Client: The target is a HAD family hydrolase from a Dehalococcoidia bacterium.

Target sequence: MTRYQHIIWDWNGTLLDDREVVVRVMNGFLAERSLPPLTEERYRRIFDFPVRRYYEALGFDLAAEPFADLALRWAAAYGASWQTGKLRAGARETLEALSTAGVTHSVLSAAEQSLLYEQAAHFGLDDAIGAFIGIDDHHAESKLEHGRRWLAAAAVDPAHTVMIGDTTHDYEVGRALGVDVVLFADGHHALDRLKPLGVPLIHTLPEVVALIGPTALAPGVTKR

Starting binder: MESFWEELYNMSPEEQRRKMRKIIEKYKDGGGSSRPMDDDEVDMLFYFANSSVFFELLEELEE

This is the structural model for those sequences.
């Protein structure tokens, strides 16, 4: 038996390498306001909740410019740009190796459900992952609430499940779901922010195979 | 004291929608007081910015 039988993957910043897209979209808005550009390195250091402080650190004046309007425009710009993102290096190989070893996969994302499906198909992962769980279009439900319902319906054993994400929020979601957490250190959050959480860190996706992969899944002798 | 994430995760979808409506109404009316959104209000809008609920509420309140 493997240590883990199921992996819950985060999407943005983990399987989907969209950091360059996110920063480029933000730089468009900064340039419109004659504000200093954002680097990917700075993004990883300062992007966090509460996001009001992130926007103010970038120079937005949220008292003068309503955040709801910014959010709508940002969503539209990201929607026009995400196709230029990349699948995370090693993602497909990692998923396939673990599937061959009997591990099942799901994606849990704060992305809207129909966008999540579109992105998964665009990057060629729609056949590699058993379930994509995004936000319901008609209800304001959190990533955690969707994950709870899916885990219950799928009868996935939390004690043999690991969540892999790239932010401190993914850590909180995994803990609240009652599953183990591994964090990917080259996503949206900088390594220095993830280290204090005390969970395993990976720097490439293929490292997951070593943590939970084929040597743990090989039964004893199947030939004599 | 609960964090923003704990409070959010304990809300039903109906409660989340009601909170979103109140935030958008407060913002759309200009507040009268010119008071800026607090951290939780901004985080709430950010978290749901790509959802149809956010778009639907904006349309409802513009009419």
């Amino acid at each position: 038996m493997t240590r883990y039988q199921h992996i819950i993957w985060d999407w943005n910043g983990t399987l989907l390498d969209d950091r360059e897209v996110v920063v480029r979209v933000m730089n468009g808005f900064l340039a419109e306001r004659s504000l200093p550009p954002l680097t990917e390195e700075r993004y990883r250091r300062i992007f966090d909740f509460p996001v009001r402080r992130y926007y103010e650190a970038l120079g937005f004046d949220l008292a003068a410019e309503p955040f709801a309007d910014l959010a709508l425009r940002w969503a539209a710009a990201y929607g026009a740009s995400w196709q230029t993102g990349k699948l995370r290096a090693g993602a497909r190989e990692t998923l396939e190796a673990l599937s061959t070893a009997g591990v099942t996969h799901s994606v849990l994302s704060a992305a809207e459900q129909s966008l999540l499906y579109e992105q998964a198909a665009h990057f060629g992962l729609d056949d590699a992952i058993g379930a994509f769980i995004g936000i319901d279009d008609h209800h304001a439900e959190s990533k955690l609430e969707h994950g709870r319902r899916w885990l219950a319906a799928a009868a996935v054993d939390p004690a043999h499940t690991v969540m892999i994400g790239d932010t401190t929020h993914d850590y909180e979601v995994g803990r609240a779901l009652g599953v183990d957490v591994v964090l990917f250190a080259d996503g949206h959050h900088a390594l220095d922010r993830l280290k204090p959480l005390g969970v395993p860190l990976i720097h490439t996706l293929p490292e997951v195979v070593a943590l939970i992969g084929p040597t743990a899944l090989a039964p004893g002798v199947t030939k004599r | 004291m609960e964090s923003f994430w704990e409070e959010l995760y304990n809300m039903s979808p109906e409660e989340q929608r009601r909170k979103m409506r109140k935030i958008i109404e407060k913002y759309k009316d200009g507040g009268g007081s010119s008071r800026p959104m607090d951290d939780d209000e901004v985080d709430m809008l950010f978290y749901f910015a790509n959802s149809s609920v956010f778009f639907e509420l904006l349309e409802e309140l513009e009419e």

Consultant: All structures and changes in binding here are predictions, not measurements.

Client: What does P36I/A49F do to the starting binder?

Consultant: Pro36 and Ala49 sit in binder loops, with unknown contacts because the starting design has no dependable placement on the target. The mutant is predicted to bind more weakly, and its own placement is too uncertain to show why.

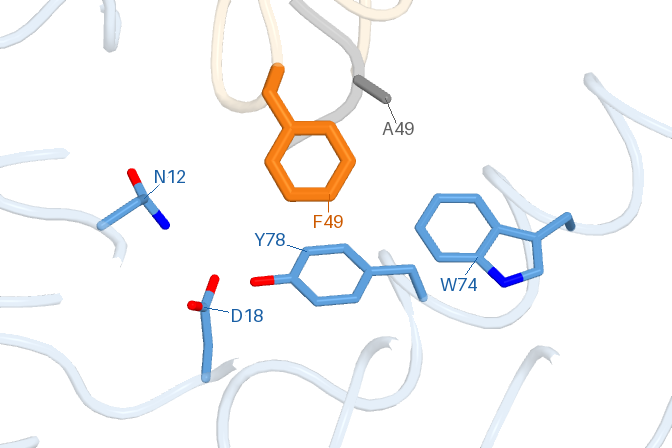
A49F near target Asn12, Asp18, Trp74 and Tyr78, with the old side chain gray, the new one orange and target residues blue. Here and below, any dashes link polar atoms that lie close in one sampled model; the description keeps to bonds found in a majority of the models.

Client: And P36E/D43N?

Consultant: This adds a charge at loop residue Pro36 and removes one at Asp43 in the binder's third helix, neither with known partners. Predicted affinity decreases, with no reliable complex to separate the swaps.

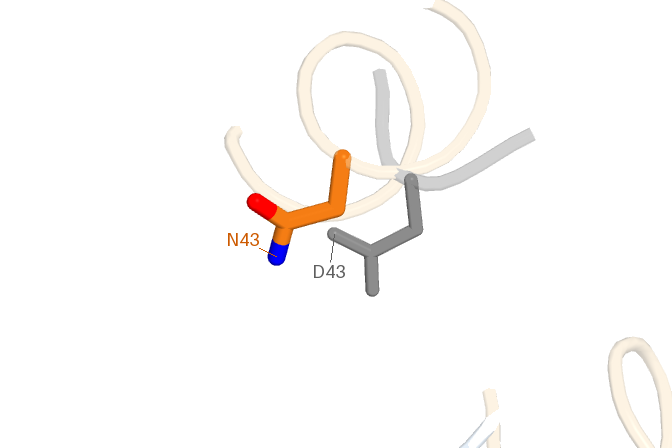
D43N, with no target residue close enough to draw.

Client: How about Y9W/E56G?

Consultant: Binder Tyr9 is in the first helix and Glu56 in the fourth, both without assignable contacts. The pair comes out behind in the prediction. Glycine can loosen a helix, but either swap could be responsible.

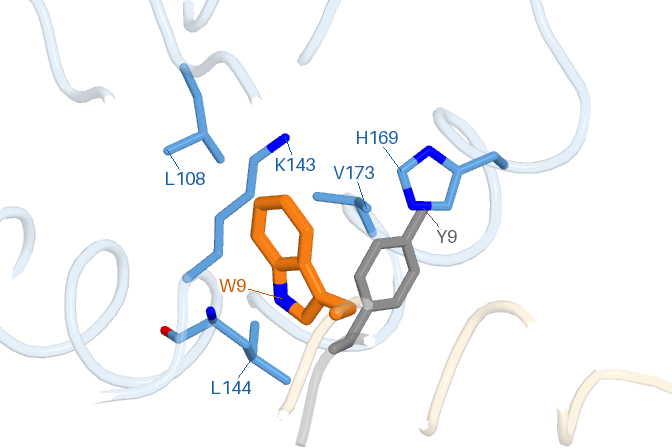
Y9W near target Leu108, Lys143, Leu144, His169 and Val173.

Client: What about F46N alone?

Consultant: Phe46, in the binder's third helix, has no established partners. Trading its ring for a small amide is predicted to weaken binding. The placement stays unresolved, so lost hydrophobic surface is only a guess.

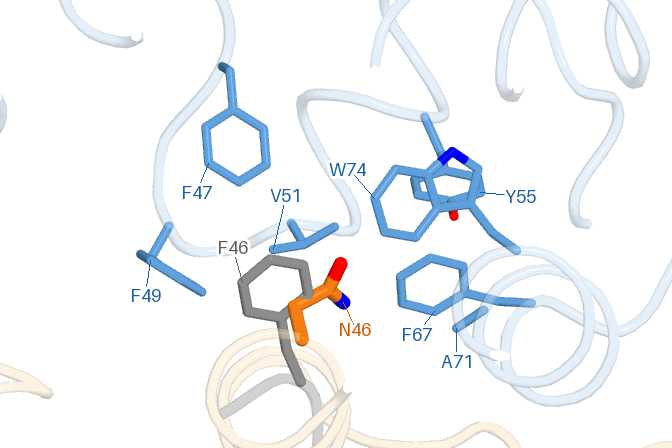
F46N among target Phe47, Phe49, Val51, Tyr55, Phe67, Ala71 and Trp74.

Client: And Y47E, next door?

Consultant: What binder Tyr47 touches is equally unclear. An acid there is predicted to be harmful, and no trustworthy contacts emerge to explain it.

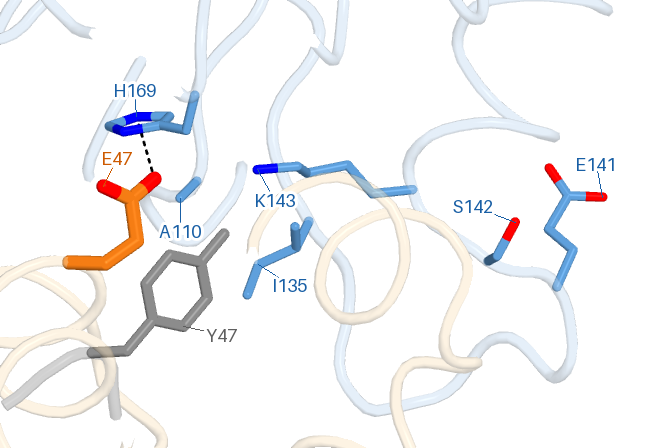
Y47E near target Ala110, Ile135, Glu141, Ser142, Lys143 and His169.

Client: How does L45D fare?

Consultant: Leu45 belongs to the same binder helix, its partners also unknown. Predicted affinity falls, again without a settled complex. Aspartate is charged and a poor helix former, and either property might matter.

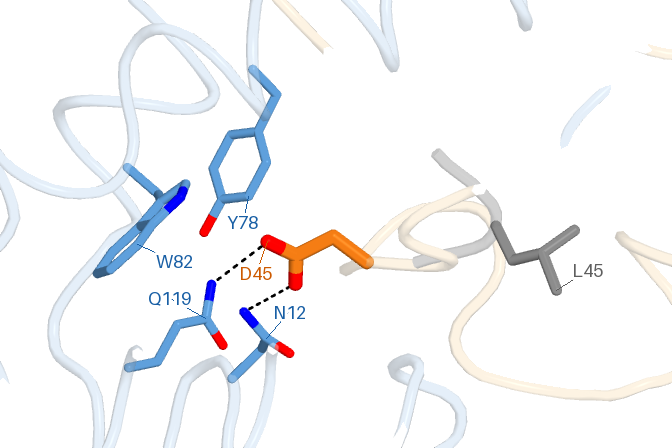
L45D near target Asn12, Tyr78, Trp82 and Gln119.

Client: What happens with Y47D?

Consultant: This replaces the unplaced binder Tyr47 with a shorter acid. It too is predicted to bind more weakly. The placement remains doubtful, but the two acids together suggest that negative charge suits this position poorly.

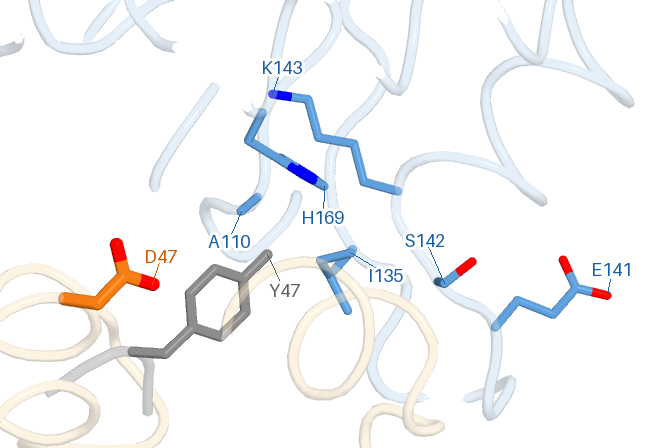
Y47D near target Ala110, Ile135, Glu141, Ser142, Lys143 and His169.

Client: And W5T/F48N?

Consultant: Binder Trp5 and Phe48, aromatics of the first and third helices with undetermined contacts, both become small and polar. The mutant comes out behind in the prediction, with no clear structural cause. The starting design remains the incumbent.

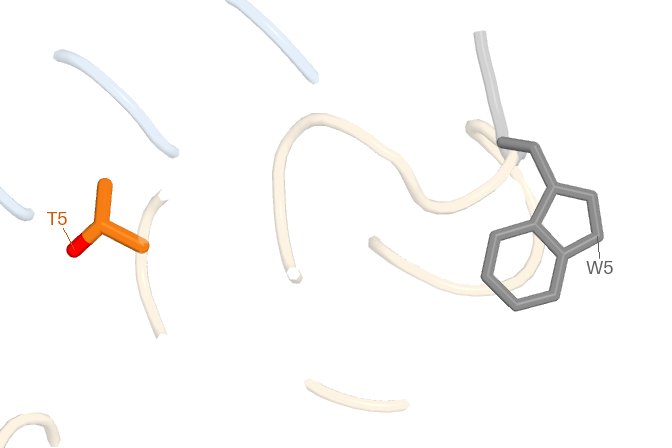
W5T, with no target residue near enough to show.

Client: What does W5F do?

Consultant: It gives that same binder Trp5 a smaller aromatic ring. Predicted affinity increases, and this mutant becomes the incumbent. The binder now adopts a credible position, with Phe5 against target Phe49 and His169. Phenylalanine probably fits between those rings better than the bulkier tryptophan.

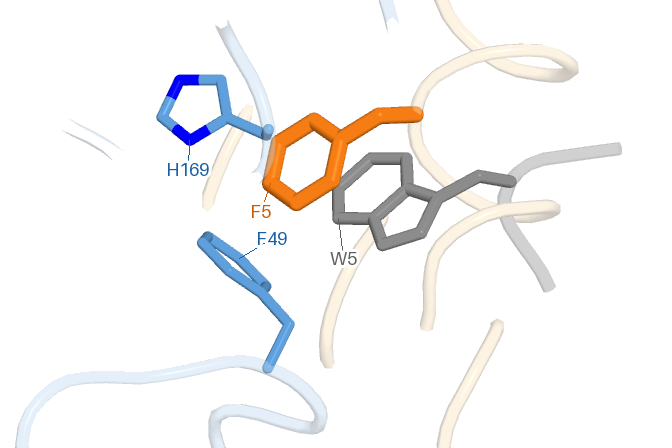
W5F beside target Phe49 and His169.

Client: On that background, what about Y9W/F48S?

Consultant: Binder Tyr9 nestles against target Leu108, Ala110, Leu144 and Val173. It hydrogen-bonds to the Ala110 backbone, while its own backbone bonds with those of target Lys143 and Leu144. Binder Phe48 rests on target Ile135.

The pair is predicted to weaken binding, and the defined placement is lost. Tryptophan lacks tyrosine's hydroxyl and may crowd the site, while serine offers little hydrophobic surface. Both Y9W mutants trail in the predictions, but neither isolates that swap.

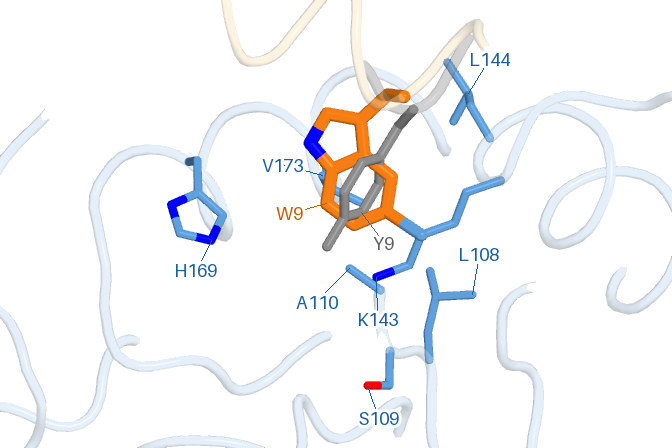
Y9W among target Leu108, Ser109, Ala110, Lys143, Leu144, His169 and Val173.

Client: How about D43I/F46W?

Consultant: Binder Asp43 lies against target Phe49 and Pro50 and hydrogen-bonds to the Val51 backbone. Binder Phe46 sits among target Phe47, Phe49, Val51 and Phe67.

Predicted affinity decreases sharply, and no reliable complex remains. Isoleucine's side chain cannot hydrogen-bond, and tryptophan may overfill the hydrophobic cluster. Either could account for the drop.

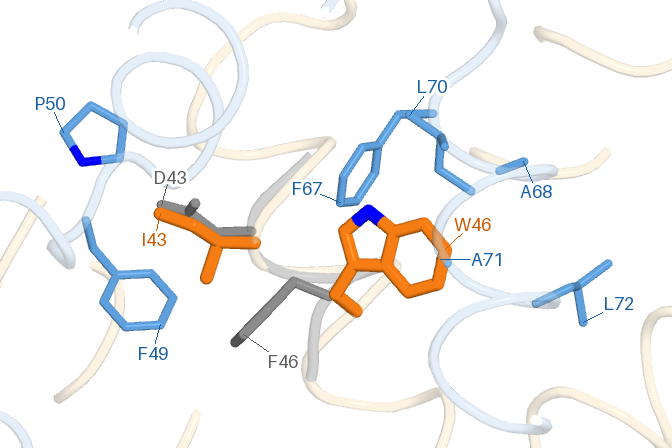
F46W and D43I overlaid on the earlier design's pose, near target Phe49, Pro50, Phe67, Ala68, Leu70, Ala71 and Leu72.

Client: And R35K/L45F?

Consultant: Binder Arg35 is in a loop with no lasting target contact, and Leu45 touches target Phe67 and Ala68. This mutant is predicted to bind more tightly and takes over as the incumbent.

Lys35 still has no steady partner, while Phe45 spreads over target Ala68, Ala71 and Leu72. Binder Tyr27 gains contact with target Leu72 as binder Phe55 loses it, and binder Ser52 gains a hydrogen bond to target Glu112. A broad ring plausibly suits this alanine-rich helix surface, though the swaps are not tested separately.

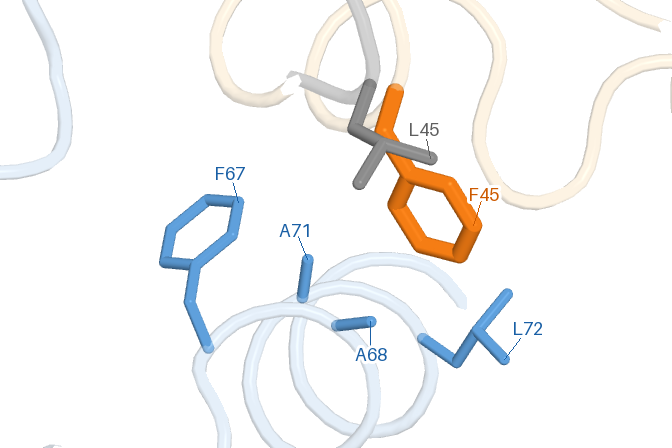
L45F beside target Phe67, Ala68, Ala71 and Leu72.

Client: What comes of L8V/S51T?

Consultant: Leu8, in the binder's first helix, only grazes target Ala110 and Ile135. Ser51, in a binder loop, lies against target Glu112. The combination is predicted to be very harmful, and the placement becomes uncertain.

Those modest contacts do not explain so large a loss. Both new side chains branch close to the backbone, which might disturb the local shape.

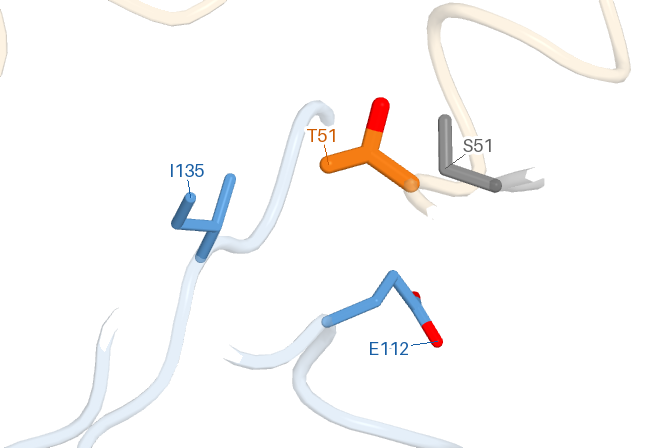
S51T near target Glu112 and Ile135.

Client: And S12T/V42E?

Consultant: Binder loop residue Ser12 brushes target Ala140, Glu141 and Ser142. Val42, in the binder's third helix, contacts target Arg52 and Phe67. The mutant comes out ahead in the prediction, so both swaps are kept.

Thr12 settles against target Ala140 and Glu141. Glu42 forms a salt bridge with target Arg52 while still touching Phe67, and binder Phe46 reaches target Trp74. In exchange, Arg52 loses its backbone hydrogen bonds with binder Met37 and Asp38 and its salt bridge with binder Asp39. Glutamate may be a better-placed partner for the arginine, but threonine's closer packing could also contribute.

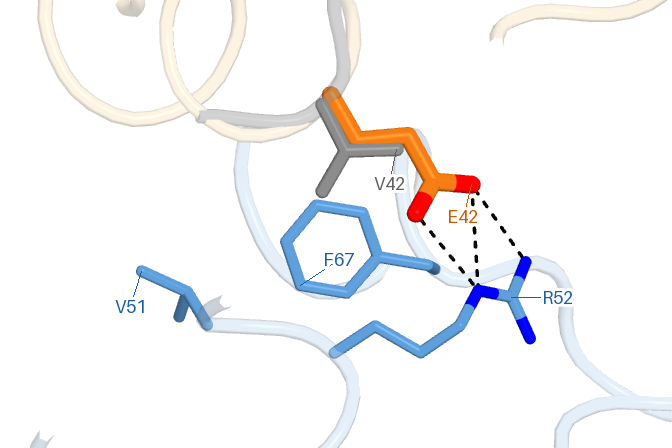
V42E beside target Val51, Arg52 and Phe67.

Client: What about Y47I?

Consultant: In the incumbent, binder Tyr47 touches target Phe49 and Ala110. The swap is predicted to strengthen binding and is carried forward.

Ile47 retains only the Phe49 contact, and binder Phe46 picks up contact with that target ring too. Elsewhere, binder Phe5 leaves target Ala110, binder Leu8 leaves target Ile135, and binder Tyr9 loses a hydrogen bond to target Lys143. The contacts alone therefore do not explain the gain. A compact hydrophobic residue may fit better here, consistent with both acids faring poorly in the starting design.

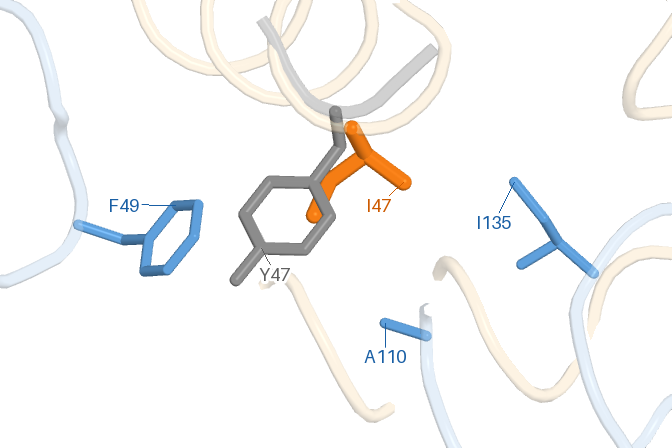
Y47I near target Phe49, Ala110 and Ile135.

Client: Which design is best overall?

Consultant: The one carrying W5F/S12T/R35K/V42E/L45F/Y47I. It is predicted to bind far more tightly than the start, with a confidently modelled interface.

Its sequence is: MESFFEELYNMTPEEQRRKMRKIIEKYKDGGGSSKPMDDDEEDMFFIFANSSVFFELLEELEE

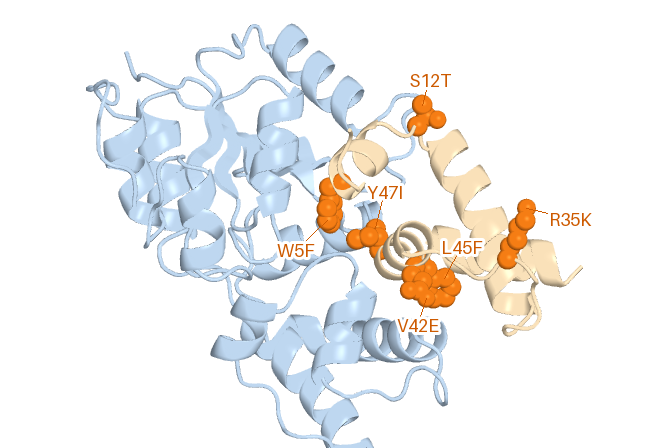
The final complex, with the target pale blue, the binder pale orange and side chains that differ from the start as orange spheres.

Client: So what does this target want from a binder?

Consultant: The predictions favor hydrophobic packing around target Phe49, supplied by binder Phe4, Phe5, Phe46 and Ile47. Phe46 also reaches target Phe47, Val51, Phe67 and Trp74. Binder Tyr9 suits the site by target Leu108, Ala110, Leu144 and Val173, combining a ring with hydrogen bonding. Binder Phe45 covers target Ala68, and binder Phe48 covers target Ile135.

They also favor matched polar partners: acids at binder positions 39 and 42 for target Arg53 and Arg52 respectively, binder Asp43 for the target Val51 backbone, and binder Ser52 for target Glu112.

Single swaps argue against acids at binder positions 45 and 47, asparagine at 46 and tryptophan at 5. Paired swaps give less certain warnings against tryptophan at 9 or 46, small polar residues at 48, replacing Asp43, and combining L8V with S51T.